# Exploring a minibinder for an ArsR family regulator

The target is an archaeal ArsR family transcriptional regulator.

Target sequence: MSANASQNTQEQSDRWDPVRELPPSAKLVAKELDHNDRLTQTELAEATLLSTRTIRQAVSRLEAVGAVESRVSFRDARKQLYTLSL

Starting binder sequence: SKEEYEERIEAIAKKVKENPELLKNDPIREEIIEAVEKAKSPKEVEAALELYEIYLKHIKNPEEAEEFREAVEENPGKYEKVAKNFVAALKIAR

In silico complex, binder last:
Amino acid sequence: MSANASQNTQEQSDRWDPVRELPPSAKLVAKELDHNDRLTQTELAEATLLSTRTIRQAVSRLEAVGAVESRVSFRDARKQLYTLSL
Amino acid sequence: SKEEYEERIEAIAKKVKENPELLKNDPIREEIIEAVEKAKSPKEVEAALELYEIYLKHIKNPEEAEEFREAVEENPGKYEKVAKNFVAALKIAR
């Protein structure tokens, strides 16, 4: 019943709150997915100028806080496509 | 002019090197000093200082500073772009 009643707490209800305590790499990845949905880790590394190792860590942190979801790529089942879930 | 431009870069770099207290006593101080010394334009110096000021307000630990250093090392010649990326990241969820 009160799912929408909490809109008046906007001063603390930033959509980015789940990533507030995450490292800059995770924040960069989240922002990139907000701009370009459905990216692979390689595409994220190219877009952010971060190493693929850093991208793997960032995606893992984002998944842990529920900010990102992964799906298997239809074109290549060995690849994951990441989507912002904020 | 080119001469005014180069003089401004040198003045900013000198000011930072002579006044390390501007960078406070934190673990990325040396990375910021190095970034200012390697900057090829006033925009790069301003980006480095802006990042540092945002860092002082938002970065909680040296591991986060290491991410900036690594990105600069992995992208030679792209300091301004890397710095702009990090400034943008540090501004979300302030």

Every structure and binding effect described here is a computed prediction rather than a measurement.

## N61->S, V72->I, E73->K and K81->E

How do these four substitutions affect the starting binder, the first reference?

Together they are predicted to be advantageous, and the mutant becomes the reference. Position 81, in helix 6, rests against target L49 as either lysine or glutamate, while the other substituted positions make no lasting contact. Binder E70 gains a hydrogen bond to target S51, binder E67 trades some contact with target S25 for packing against T54, and binder F86 leaves target L28. No single substitution can take the credit.

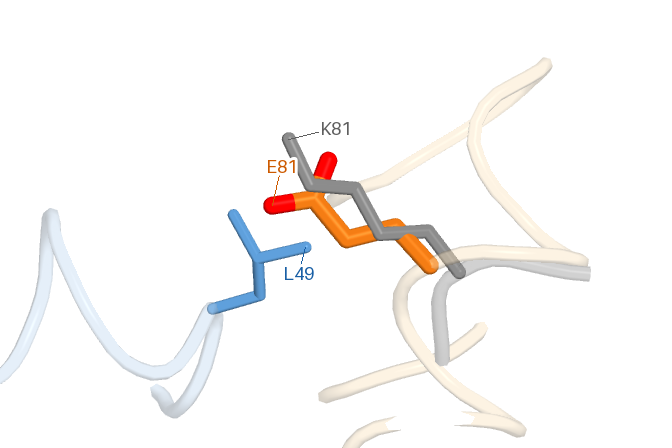
K81->E beside target L49, with the old side chain gray, the new one orange and target residues blue. Only one of the repeated predictions is pictured each time, with dashes for its possible hydrogen bonds; the discussion ignores those that don't recur across predictions.

## K60->E, A71->E, E81->K and I92->L

What happens when three charge changes accompany a leucine at position 92?

The mutant is predicted to be strongly damaging to binding and cannot be placed reliably on the target. In the reference, loop residue I92 lies against target W16 and K31, and A71 grazes target L49 and L50. Different branching at 92, or a charge beside those leucines, may fit poorly.

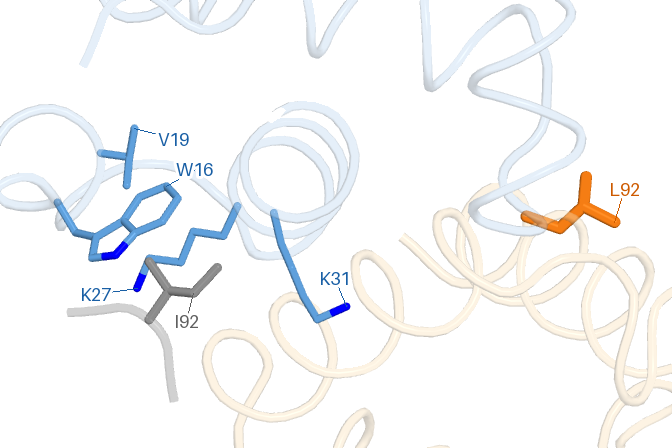
I92->L overlaid on the reference pose, near target W16, V19, K27 and K31.

## E31->A, E63->K, A71->Q and I92->L

How does I92->L fare with these other partners?

A severely damaging effect is predicted, with no dependable bound structure. Reversing the charge of binder E63 would break its salt bridge to target R61. Both this mutant and the previous one enlarge A71 and carry I92->L, which makes those changes suspects without isolating either.

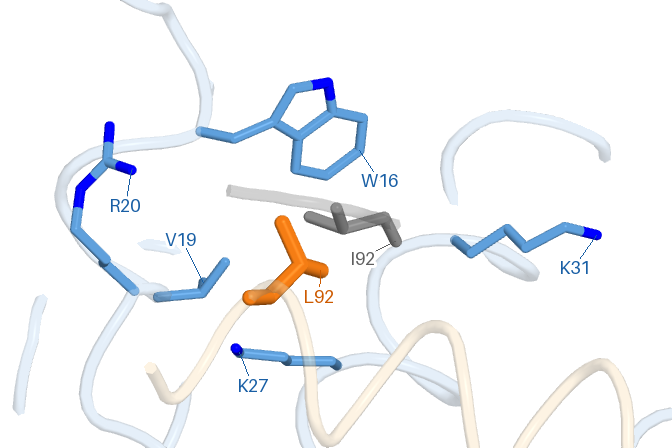
I92->L superimposed on the reference pose, among target W16, V19, R20, K27 and K31.

## E63->D, E74->R, V82->A and N85->S

What follows from shortening three side chains and placing arginine at 74?

The combination is predicted to be very damaging, and its placement is uncertain. In the reference's helix 6, V82 meets target L49, while N85 touches target L28 and hydrogen-bonds to the backbone of T48. Smaller residues may fall short of these partners, as D63 may of target R61.

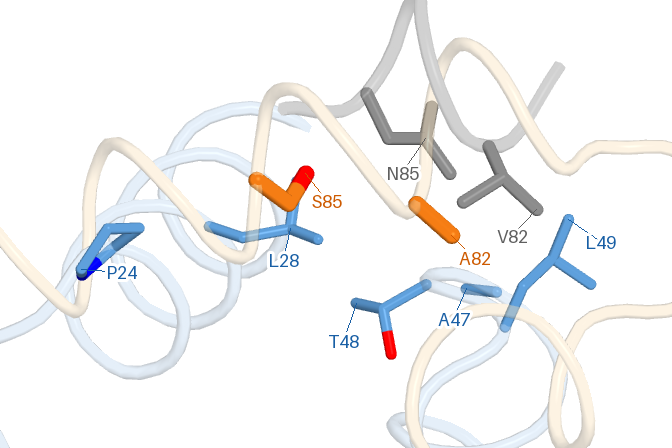
N85->S and V82->A laid onto the reference pose, with target P24, L28, A47, T48 and L49.

## E70->A

What does trimming this helix 5 glutamate to alanine do?

It is predicted to be highly damaging. Binder E70 forms a salt bridge with target R53 and a hydrogen bond with target S51, and alanine keeps neither. Because the substitution stands alone, it points to this carboxylate as an important polar anchor.

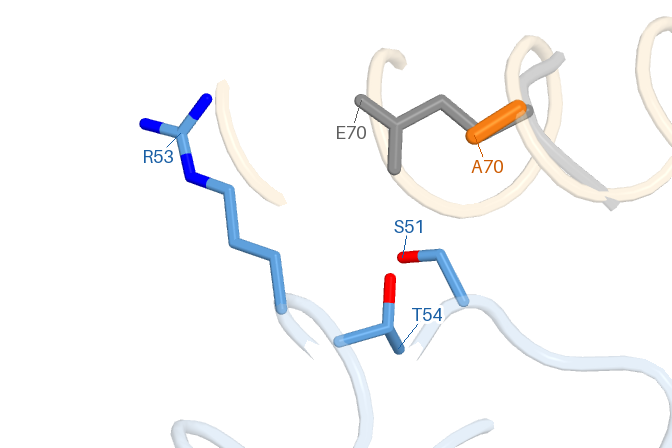
E70->A with target S51, R53 and T54.

## V87->K

How does the binder respond to lysine in place of this helix 6 valine?

The substitution is predicted to be advantageous and joins the reference. Neither residue makes steady contact with the target. Nearby, binder I92 picks up target V19, while binder A88 and A93 lose packing against target K31 and R20, respectively. These shifts do not clearly explain the gain.

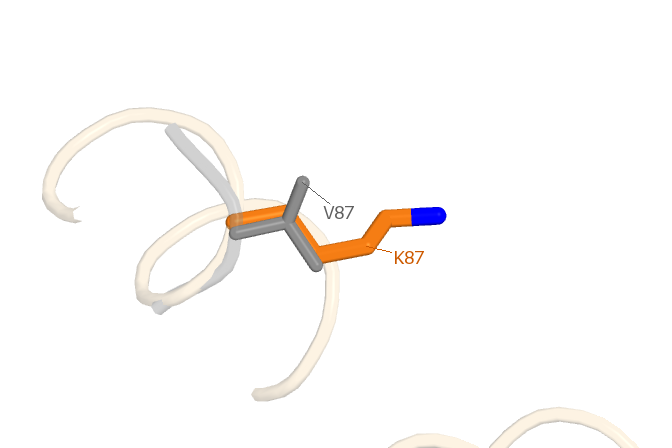
V87->K, with no target residue near enough to draw.

## E64->L

What if a hydrophobic leucine replaces this helix 5 glutamate?

The prediction is sharply damaging, with no trustworthy binding arrangement. Binder E64 lies against target P23 and P24. Although prolines might seem good partners for leucine, the site may depend on glutamate's reach or charge.

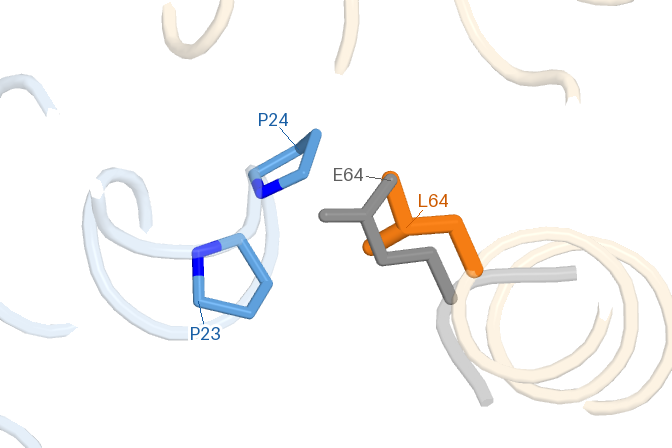
E64->L next to target P23 and P24.

## E31->D

What comes of shortening this acidic side chain in helix 3?

This is predicted to be advantageous, so D31 is carried into the reference. Binder position 31 has no persistent target contact before or after. Binder E70 gains a hydrogen bond to target T54, but any link to the substitution is indirect, and the cause of the gain is unclear.

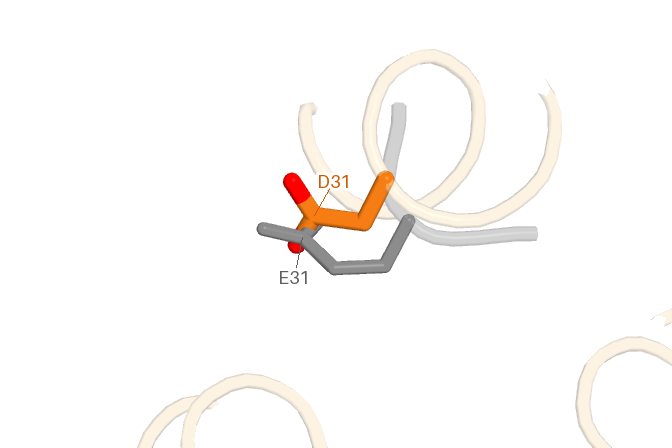
E31->D, with no target residue within drawing distance.

## E63->D, E64->D, A71->V and E74->T

How do four simultaneous substitutions in helix 5 play out?

They are predicted to be strongly damaging. D63 loses the salt bridge to target R61, which pairs with binder D64 and E67 instead. D64 keeps target P23 but leaves P24, now met by binder H58 and I59. Binder E66 also loses target R53, and binder F86 loses target L50. The new contacts apparently fail to compensate for the old ones.

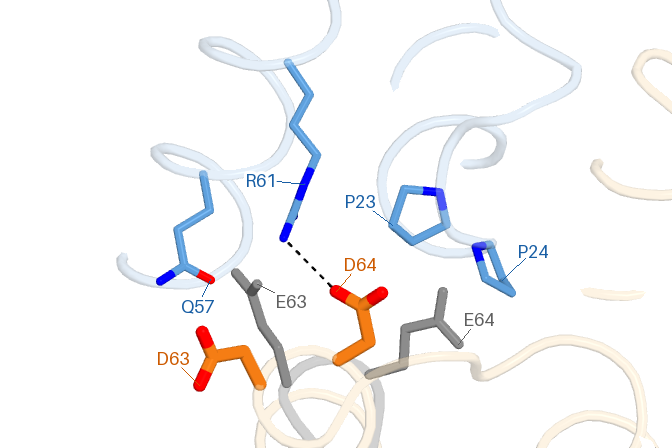
E64->D and E63->D with target P23, P24, Q57 and R61.

## E81->R, A88->I, A89->F and R94->L

What is the effect of arginine at 81 plus three hydrophobic substitutions near the binder's end?

This set is predicted to be severely damaging, and no convincing complex emerges. Binder A89 sits against target K27 and L28, where a phenylalanine ring may not fit. The other substitutions could contribute, including the charge reversal beside target L49.

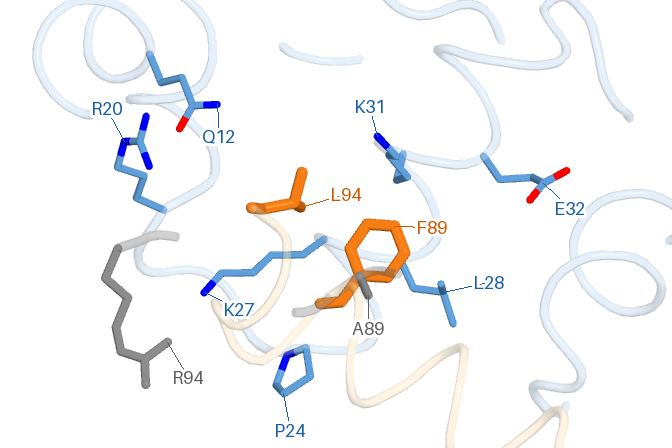
A89->F and R94->L overlaid on the reference pose, with target residues including R20, K27, L28 and K31.

## A89->V

What does valine alone do at this helix 6 position?

It too is predicted to be highly damaging. V89 still touches target K27 and L28, but binder L90 comes away from target P24, and binder E70 loses its bond to target T54. The branched side chain may wedge the surfaces apart, consistent with the phenylalanine-bearing mutant.

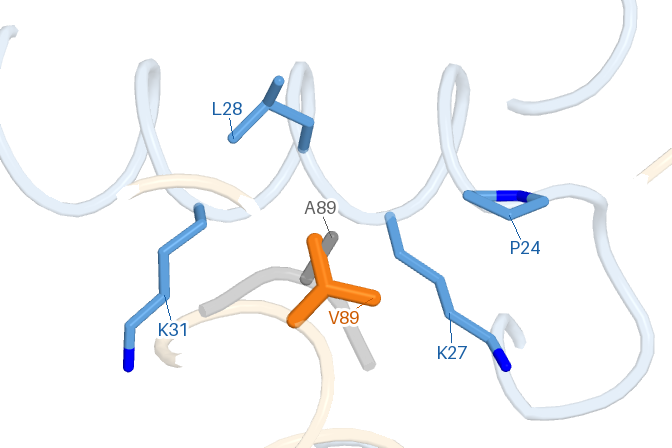
A89->V among target P24, K27, L28 and K31.

## E67->Q, N75->Y, L90->M and I92->E

How does a mutant spanning helices 5 and 6 and their adjoining loops compare?

The predicted effect is very damaging, leaving the bound position unresolved. In the reference, E67 hydrogen-bonds to target S25, N75 bonds to the backbone of target L49, and L90 covers target P24. Binder I92 nestles among target W16, V19, R20, K27 and K31. Glutamate may suit that partly hydrophobic patch poorly, though any of the four substitutions could be responsible.

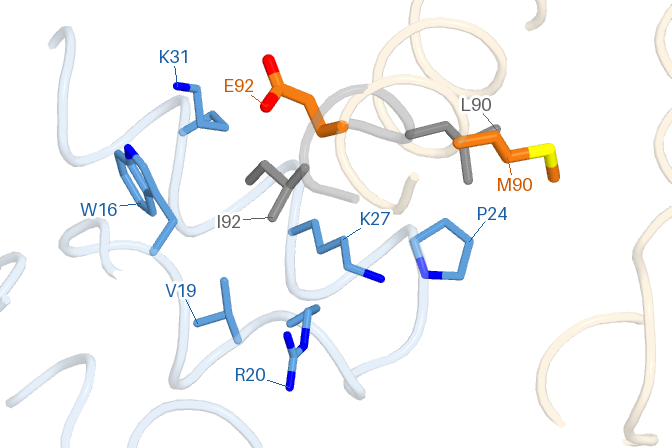
I92->E and L90->M placed on the reference pose, with target W16, V19, R20, P24, K27 and K31.

## K78->Q

What happens when this loop lysine becomes glutamine?

The substitution is predicted to be strongly damaging. Binder K78 leans on target L49, whereas glutamine only brushes it. Lysine's longer hydrocarbon stretch may cover the leucine better, although this small contact change hardly explains so large an effect.

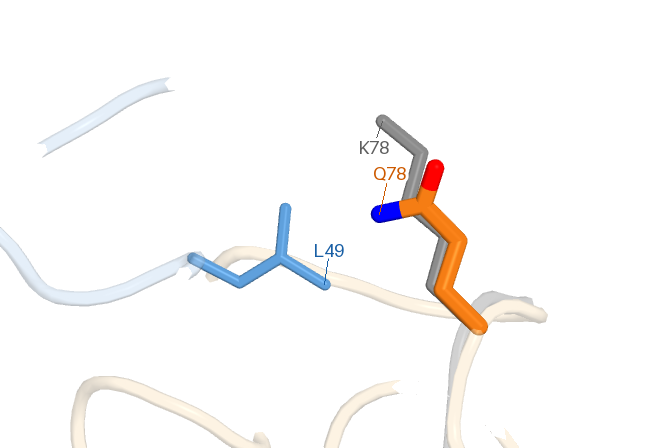
K78->Q beside target L49.

## E64->D

How does aspartate at 64 behave on its own?

Alone, it is predicted to be severely damaging, and the binder finds no reliable placement. Aspartate preserves the charge, so charge appears insufficient. Taken with E64->L, this suggests that glutamate's length and shape matter against target P23 and P24.

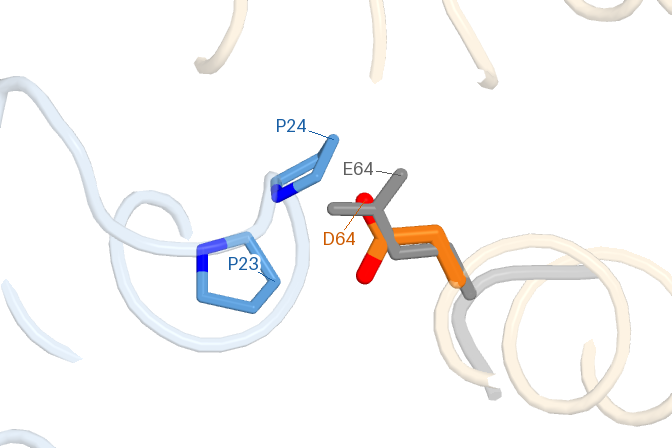
E64->D near target P23 and P24.

## E66->L

What results from leucine at this helix 5 position?

It is predicted to be tolerated, and the reference stays unchanged. The salt bridge from binder E66 to target R53 gives way to a glancing touch, and binder E70 loses its hydrogen bond to target T54. Both interactions therefore look dispensable here.

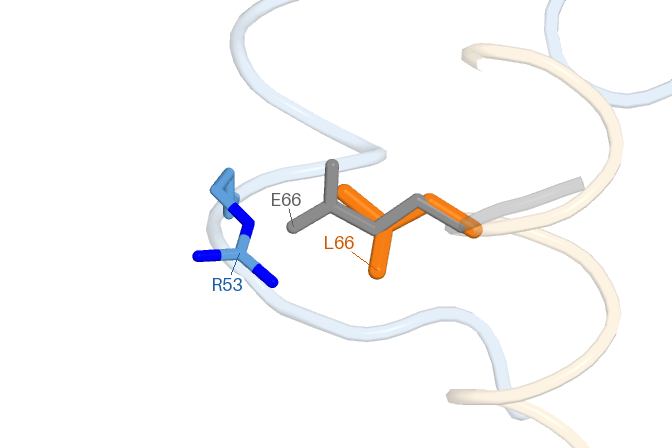
E66->L alongside target R53.

## A93->T

How does threonine fare in the binder's terminal loop?

The change is predicted to be tolerated, but is not carried forward. Both residues make a backbone hydrogen bond to target R20, which plausibly depends little on the side chain.

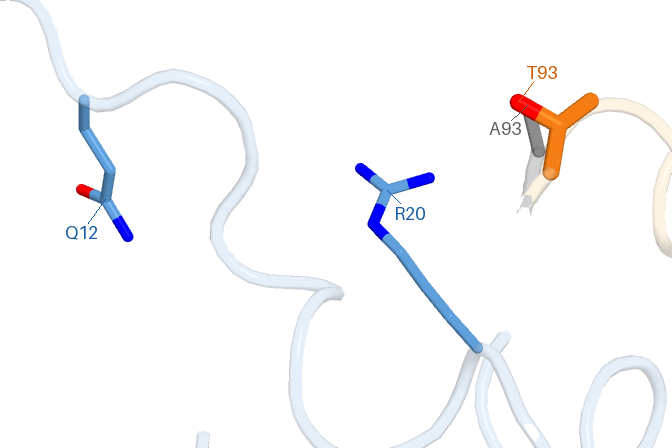
A93->T with target Q12 and R20.

## The resulting design

The best design is the reference established by E31->D, which also carries N61->S, V72->I, E73->K, K81->E and V87->K. Together these are predicted to be highly advantageous over the start, and the interface is modelled with confidence.

Final sequence: SKEEYEERIEAIAKKVKENPELLKNDPIREDIIEAVEKAKSPKEVEAALELYEIYLKHIKSPEEAEEFREAIKENPGKYEEVAKNFKAALKIAR

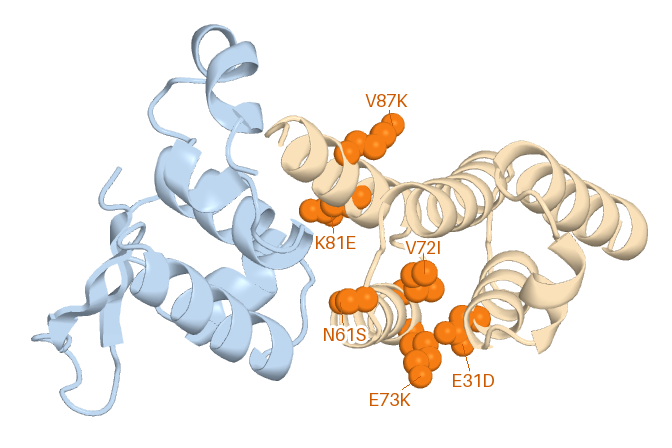
The final complex, with the target pale blue, the binder pale orange and side chains that differ from the start as orange spheres.

## What this target wants

The predictions favor an acidic helix 5, especially glutamate at 70 for target S51 and R53, and at 64 for target P23 and P24. Binder E63 and E67 meet target R61 and S25, respectively, but are changed only in combinations. Position 66 accepts leucine.

Around target L49, the models favor keeping binder K78, with N75 and V82 in support and N85 bonding to neighboring target T48. Binder position 89 is best left small against target K27 and L28. Hydrophobic binder residues F86 and L90 cover target P24, and I92 fills the patch at target W16, though none of these three is tested alone.

The predictions argue against removing the carboxylate at 70, shortening E64, replacing K78 with glutamine or enlarging A89. They favor preserving this contact face, since most of the retained substitutions lie outside it.